Researcher: The target is a bacterial heme-degrading monooxygenase: MIVVTNRIPVAEGHEIDFEDRFRERVHLVDQHPGFIRNEVHRPRPMKMDRETGAWSPDPDKQGYYEVKTWWRSFDDFVAWTKSESFREAHRDRPPKEMFAGPNVLEVHEVFTSTDLDV

The starting binder is a nanobody: DVQLVESGGGLVQPGGSLRLSCAASGFTISDSNLGWFRQAPGKEREFIGAIGGGGGSTYYADSEQGRFTISRDNSKNTLYLQMNSLRPEDTAVYYCAKDLFDGPDEGGFFMFIYWGQGTLVTVSS

Modelled complex:
Amino acid sequence: MIVVTNRIPVAEGHEIDFEDRFRERVHLVDQHPGFIRNEVHRPRPMKMDRETGAWSPDPDKQGYYEVKTWWRSFDDFVAWTKSESFREAHRDRPPKEMFAGPNVLEVHEVFTSTDLDV
Amino acid sequence: DVQLVESGGGLVQPGGSLRLSCAASGFTISDSNLGWFRQAPGKEREFIGAIGGGGGSTYYADSEQGRFTISRDNSKNTLYLQMNSLRPEDTAVYYCAKDLFDGPDEGGFFMFIYWGQGTLVTVSS
């Protein structure tokens, strides 16, 4: 099982528009063979006070949104990227102003999990 | 199989110039969106710029103003980064990358997934 993580640098002030767009699009991949799960994660940077050990939000850091997609195999992900449904999902691209830079994809293999369904 | 191999890194004096190469195999660069990134010690990987497939445009990070030029030679299946007026803060490992998509991306929308091993550039005072 693999996880493909799309790191998305959403530009400051575009978070609401980005989230509204993805709320409508999260289901575009869920019918493809080998699909397991899709999640969209907000950045939530945290810092620890070294004197007290307390955790709090870090307003001085800008994180990335992450779109995570779990697949039975990397070949299943690649097959999806070559599908017409993938091309249709990416034809209506968001405005360039919504982003502070390019997306970067990372691929990880799940070697262990506490989820019995994986 | 997609492969990317950077070369041309080395030691250069401040104010100098260097051209990096990225030899591609397993795909045709003329149809691909390609980019350059760098990573300085202890820092996250930083986007420099990209060139779109199918005769596409060049895109540069806002922080990279006028010193770096991206080009490609389709006959050699090779991407280039020309770096001029180098500074000590340009010391980093430089990576070329290939986008998931083939063909031009009209909005400069890229999803980089394939990476070379990197080439080290050192700018010493």
């Amino acid at each position: 099982m693999i996880v493909v993580t799309n790191r998305i640098p959403v530009a400051e002030g575009h978070e609401i528009d980005f989230e509204d767009r993805f709320r409508e699009r999260v289901h575009l991949v869920d019918q493809h063979p080998g699909f397991i799960r899709n999640e969209v994660h907000r950045p939530r940077p945290m810092k620890m006070d070294r004197e007290t050990g307390a955790w709090s939000p870090d307003p001085d850091k800008q994180g990335y949104y992450e779109v995570k997609t779990w697949w039975r195999s990397f070949d299943d992900f690649v097959a999806w990227t070559k599908s017409e449904s993938f091309r249709e999902a990416h034809r209506d691209r968001p405005p360039k102003e919504m982003f502070a830079g390019p997306n970067v994809l990372e691929v990880h293999e799940v070697f262990t999990s506490t989820d019995l369904d994986v | 199989d997609v492969q990317l191999v950077e070369s041309g890194g080395g030691l250069v004096q401040p104010g100098g110039s260097l051209r990096l190469s990225c030899a591609a195999s397993g795909f045709t660069i003329s149809d691909s969106n390609l980019g350059w990134f760098r990573q300085a010690p202890g820092k996250e990987r930083e986007f420099i710029g990209a060139i779109g497939g199918g005769g596409g445009s060049t895109y540069y990070a806002d922080s990279e103003q006028g010193r770096f030029t991206i080009s490609r030679d389709n006959s050699k299946n090779t991407l280039y980064l020309q770096m001029n007026s180098l500074r000590p803060e340009d010391t980093a490992v430089y990576y070329c990358a290939k986008d998931l998509f083939d063909g031009p991306d009209e909005g400069g929308f890229f999803m980089f997934i394939y990476w070379g091993q990197g080439t080290l550039v050192t700018v010493s005072s």

How does it sit?

Modeller: Its CDR3 loop pairs with a target strand, Phe110 and Phe112 making backbone hydrogen bonds with the target's Asn103 to Leu105 stretch. Framework residues Phe37, Phe47 and Trp115 cover target Pro102 and Val104. Numbering is sequential along each chain, not an antibody scheme. All structures here are predicted, and the binding outcomes are computed from their interfaces rather than measured.

Researcher: Binder Gly107 grazes target Lys96, and Ile113 rests on target Leu105 and Val107. Suppose Gly107 to Leu and Ile113 to Glu were introduced. What would happen?

Modeller: Predicted binding would weaken greatly, with no reliable pose. A charge against hydrophobic side chains is plausibly costly, though either replacement could be responsible. The starting design stays as the template, the best so far.

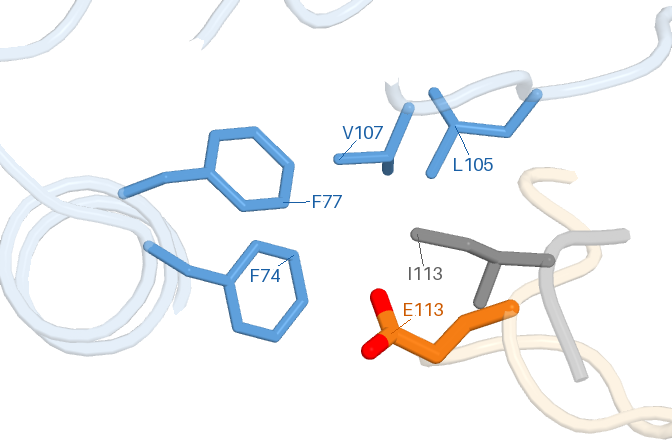
Ile113 to Glu, old side chain gray and new orange, with target Leu105 and Val107 in blue. The close-ups each come from a single predicted structure, whose polar contacts are dashed; the discussion ignores those that don't recur across predictions.

Researcher: Binder Leu100 touches target Thr81, and Phe112 lies against target Pro102. Does Leu100 to Ile with Phe112 to Leu make a weaker binder?

Modeller: Yes, far weaker in the prediction, and its placement is uncertain. Losing the ring may matter, but this variant cannot separate the replacements.

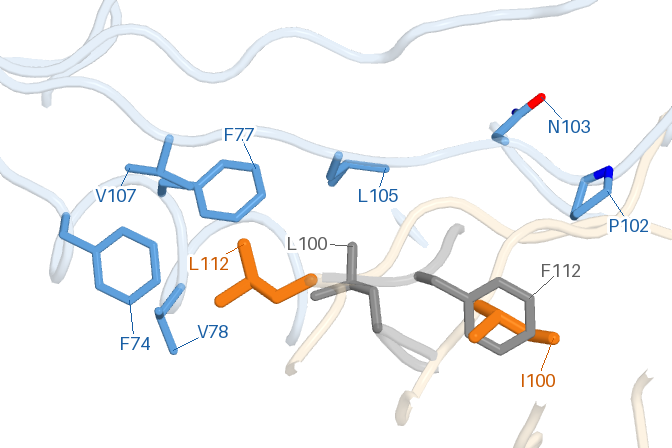
Phe112 to Leu and Leu100 to Ile, overlaid on the template's pose, with target Phe77 and Pro102.

Researcher: Describe how Phe112 to Glu alone, at that Pro102 contact, compares with the template.

Modeller: It is predicted to bind much more weakly, without a dependable pose. Glutamate probably cannot replace a ring's nonpolar packing against proline.

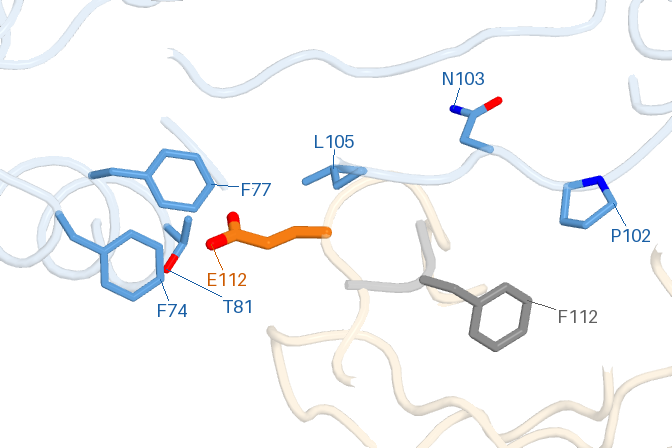
Phe112 to Glu, overlaid on the template's pose, with target Pro102, Asn103 and Leu105.

Researcher: Binder Phe109 contacts target Arg93 and Phe99, and Ile113 contacts target Leu105 and Val107. What would Phe109 to Pro with Ile113 to Phe do?

Modeller: Predicted binding would improve, making this the template. Pro109 touches target Pro94 and Phe99, and its backbone hydrogen-bonds to Arg93. Phe113 keeps isoleucine's partners and reaches target Phe74 and Phe77, perhaps filling that hydrophobic patch better. A salt bridge from binder Asp105 to target Lys96 appears, while Glu106 loses its bridge to target Arg93. Neither replacement can be credited alone.

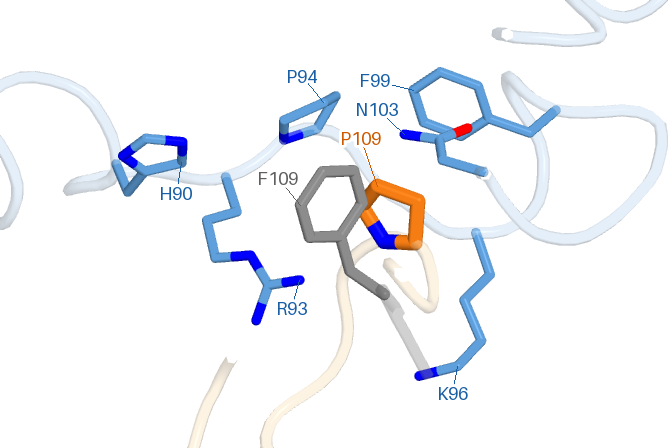
Phe109 to Pro, with target Arg93, Pro94 and Phe99.

Researcher: The backbone of binder Gly108 hydrogen-bonds to target Lys96. Does Gly108 to Arg weaken binding?

Modeller: Yes, as modelled. Arginine finds no lasting partner, and other contacts go, including binder Tyr59 against target Lys96. The loop may depend on glycine's flexibility.

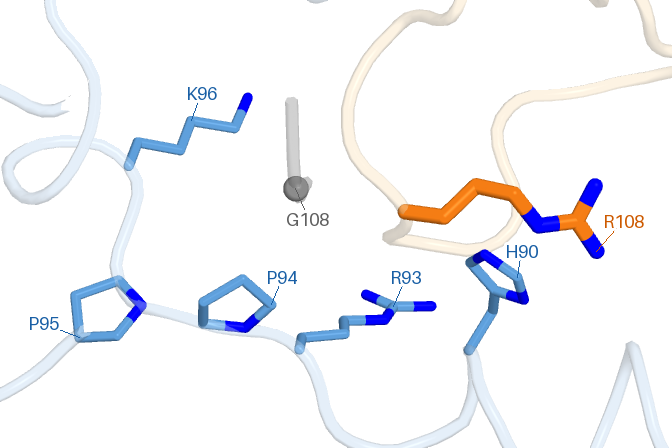
Gly108 to Arg, with target Arg93 and Lys96.

Researcher: Binder Leu100 meets target Thr81 and Phe86, and Phe113 occupies the hydrophobic patch. How does Leu100 to Tyr with Phe113 to Ile compare?

Modeller: Computed binding is far weaker, with no trustworthy pose. Tyrosine may crowd the target helices, while isoleucine may give up the aromatic contacts.

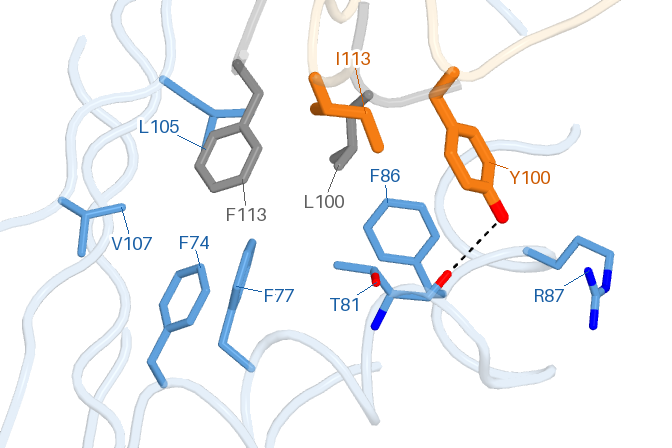
Leu100 to Tyr and Phe113 to Ile, with target Phe74, Phe77, Thr81 and Phe86.

Researcher: Binder Tyr59, in CDR2, leans on target Lys96, and Phe112 on target Pro102. Suppose Tyr59 to Gln and Phe112 to Thr were introduced.

Modeller: Binding would be expected to fall sharply, and no clear pose emerges. Both replacements remove aromatic surface, a possible cause.

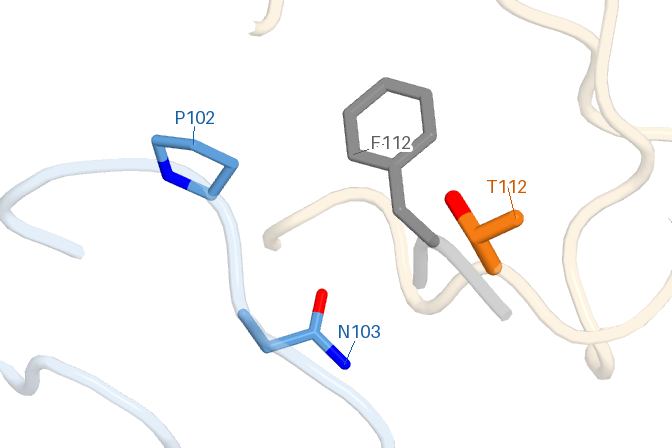
Phe112 to Thr, with target Pro102 and Asn103.

Researcher: Binder Phe101 lies against target Phe86, His90 and Arg93. Is the Phe101 to Arg variant weaker?

Modeller: Not weaker, just about equivalent in the prediction, so the template stays. Arginine keeps the Phe86 contact but brings like charge near Arg93. Some polar links to target Arg93 and Lys96 disappear, while binder Met111 gains target His90, perhaps compensating.

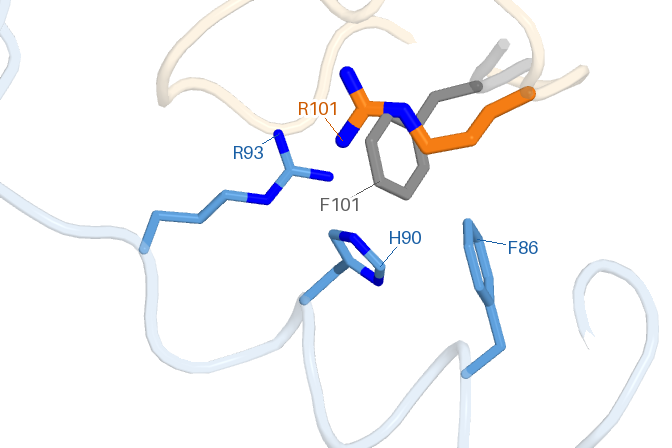
Phe101 to Arg, with target Phe86, His90 and Arg93.

Researcher: Describe Phe112 to Tyr, where the binder's ring meets target Pro102.

Modeller: It is predicted to bind far more weakly than the template and cannot be placed reliably. The added hydroxyl may lack room or a partner, but the contacts do not explain so large a loss.

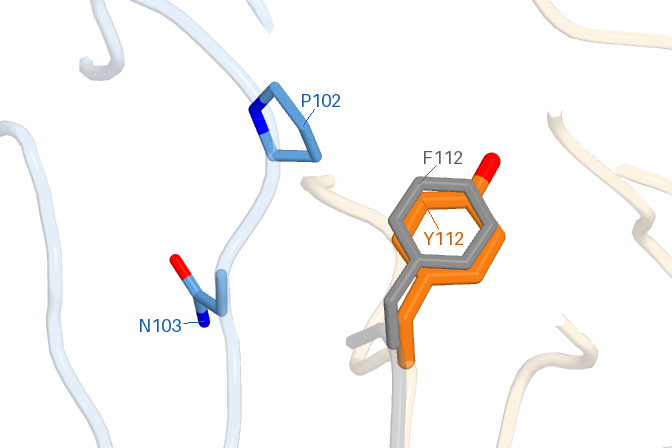
Phe112 to Tyr, with target Pro102 and Asn103.

Researcher: Binder Phe101 sits by target Phe86 and His90, and Phe113 by target Phe74 and Phe77. What would follow from Phe101 to Asn with Phe113 to Met?

Modeller: Modelled binding would drop steeply, leaving the pose unresolved. Lost ring packing at either site could explain it.

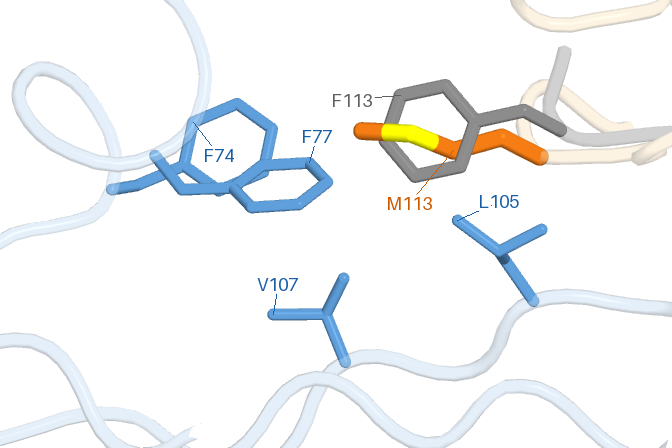
Phe113 to Met, with target Phe74, Phe77, Leu105 and Val107.

Researcher: Binder Gly107 brushes target Arg93 and Lys96, and Met111 lies across target Asn103 and Leu105. Does Gly107 to Tyr with Met111 to Leu weaken binding?

Modeller: Yes, greatly, according to the prediction, which offers no credible pose. Tyrosine's bulk or leucine's branching might fit poorly.

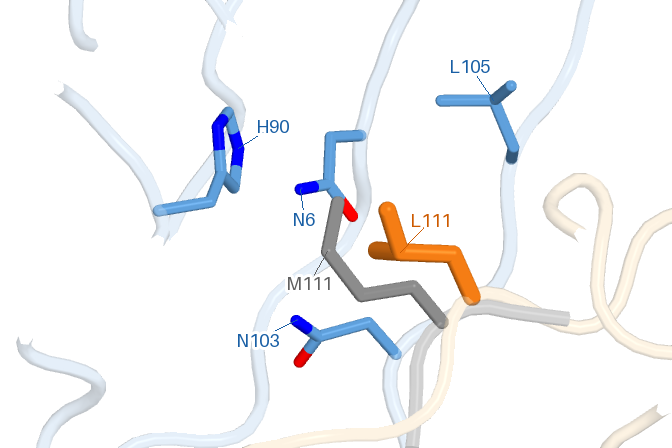
Met111 to Leu, with target Asn103 and Leu105.

Researcher: Take Leu100 to Ile, beside target Thr81 and Phe86, with Gly107 to Asp, at the edge of target Arg93 and Lys96. How does that compare?

Modeller: It is predicted to bind more tightly and becomes the template. Ile100 contacts target Phe77 and Thr81. Binder Asp107 and Glu106 both make backbone hydrogen bonds with target Lys96, although its salt bridge to binder Asp105 goes. The loop may be better seated, through either replacement or both.

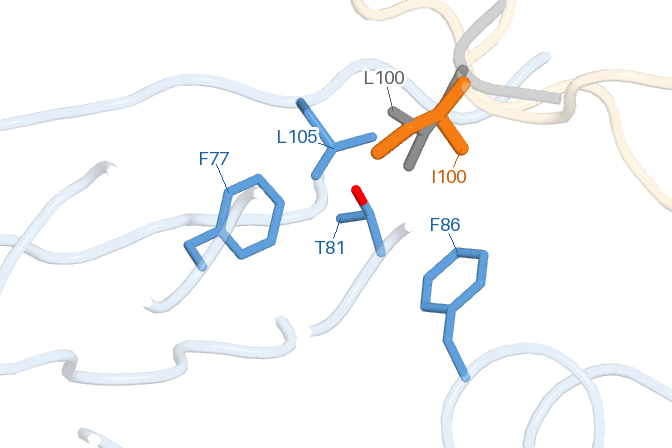
Leu100 to Ile, with target Phe77, Thr81 and Phe86.

Researcher: Suppose this template took Phe112 to Leu alone, at the contact with target Pro102.

Modeller: Predicted binding would weaken severely, with no settled pose. Hydrophobicity alone seems insufficient: phenylalanine's shape may hold the backbone in place for strand pairing.

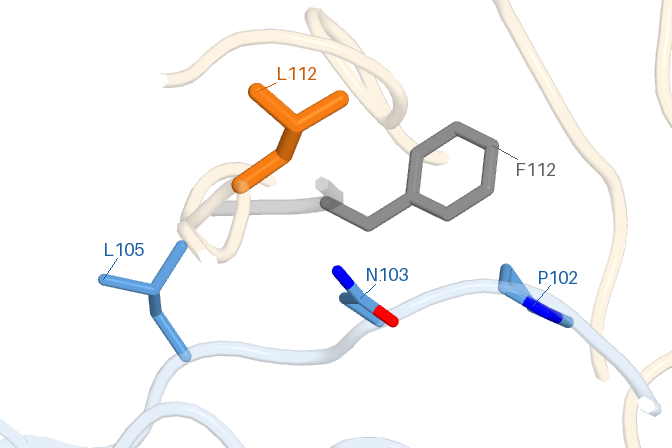
Phe112 to Leu, overlaid on the template's pose, with target Pro102, Asn103 and Leu105.

Researcher: Binder Gly103 has no consistent target contact. Does Gly103 to Tyr make a weaker binder?

Modeller: Not weaker; stronger, in fact, as predicted, and it becomes the template. Tyrosine reaches target Arg87, on a helix. Aromatic rings pack well against arginine, which may outweigh binder Phe110 leaving target Pro102 and Met111 leaving target Asn6.

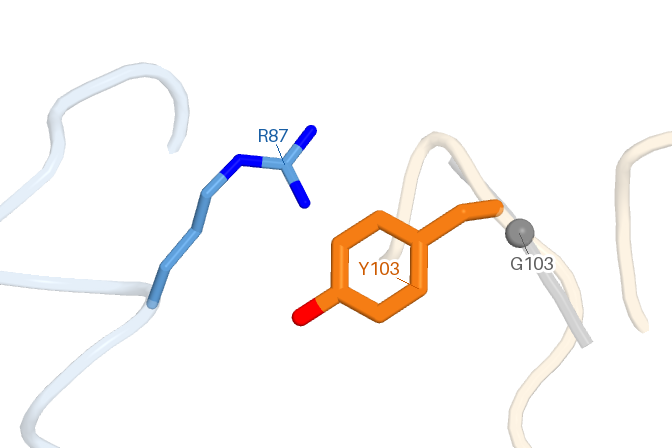
Gly103 to Tyr, with target Arg87.

Researcher: Binder Met111 now touches target His90, Asn103 and Leu105. Describe the Met111 to Asp variant.

Modeller: It is expected to bind more weakly than the template. Aspartate keeps the strand contacts and hydrogen-bonds to Asn103, but loses His90, and backbone bonds from binder Glu106 and Gly108 to target Lys96 vanish. A short, charged side chain probably suits this surface less well.

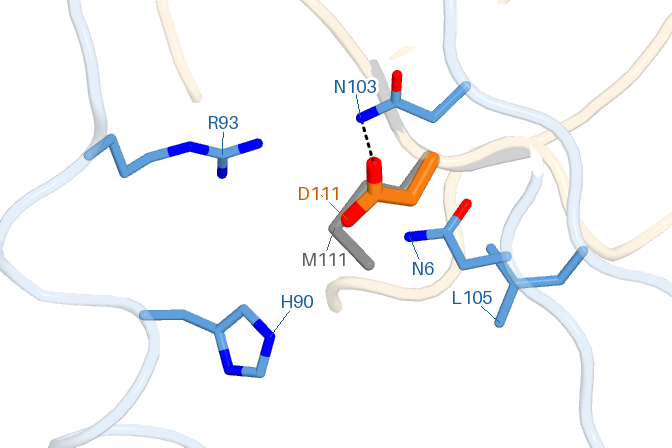
Met111 to Asp, with target His90, Asn103 and Leu105.

Researcher: Binder Asp105 now forms a salt bridge with target Arg93, and Gly108 bonds to target Lys96. What would Asp105 to Thr with Gly108 to Tyr do?

Modeller: Computed binding would weaken. Tyr108 touches target Lys96, Phe99 and Gly101, hydrogen-bonding to the last one's backbone, but Thr105 has no stable partner, and binder Tyr59, Glu106 and Phe110 lose target Lys96. The gains apparently fail to cover the losses.

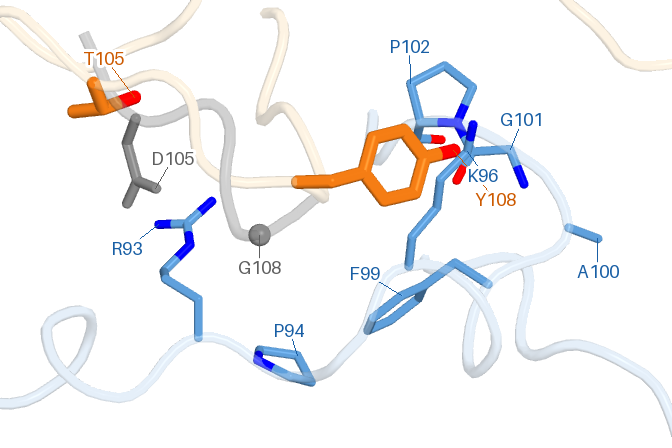
Gly108 to Tyr and Asp105 to Thr, with target Arg93, Lys96, Phe99 and Gly101.

Researcher: Which design is best overall?

Modeller: The one carrying Leu100 to Ile, Gly103 to Tyr, Gly107 to Asp, Phe109 to Pro and Ile113 to Phe. Its interface is confidently modelled, and it is predicted to bind far better than the start: DVQLVESGGGLVQPGGSLRLSCAASGFTISDSNLGWFRQAPGKEREFIGAIGGGGGSTYYADSEQGRFTISRDNSKNTLYLQMNSLRPEDTAVYYCAKDIFDYPDEDGPFMFFYWGQGTLVTVSS

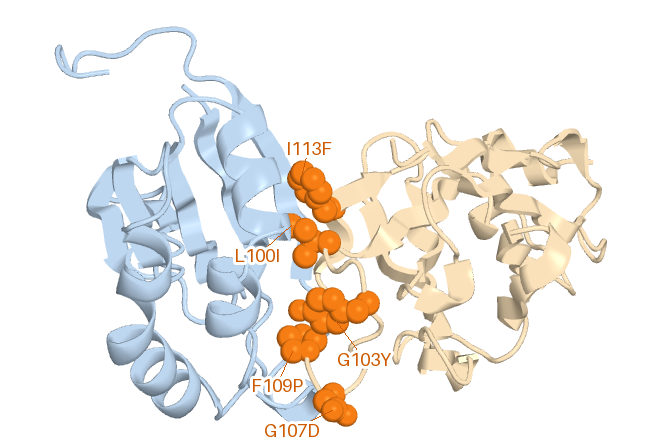
The final complex, target pale blue and binder pale orange, with side chains that differ from the start as orange spheres.

Researcher: What does this target want from a binder?

Modeller: The predictions favor backbone pairing with target Asn103 and Leu105, supported by binder Phe112 and Met111, with framework aromatics over target Pro102 and Val104. They favor binder Tyr103 against target Arg87. Binder Phe113 and Ile100 against the hydrophobic helix surface, and Pro109 and Asp107 along the target loop, are favored too, though only as parts of paired replacements. Binder position 101 tolerates arginine in place of phenylalanine.

They argue against replacing binder Phe112, even with leucine or tyrosine, against aspartate at 111, and probably against charge at 113. Position 108 seems best left as glycine, preserving the contacts around target Lys96.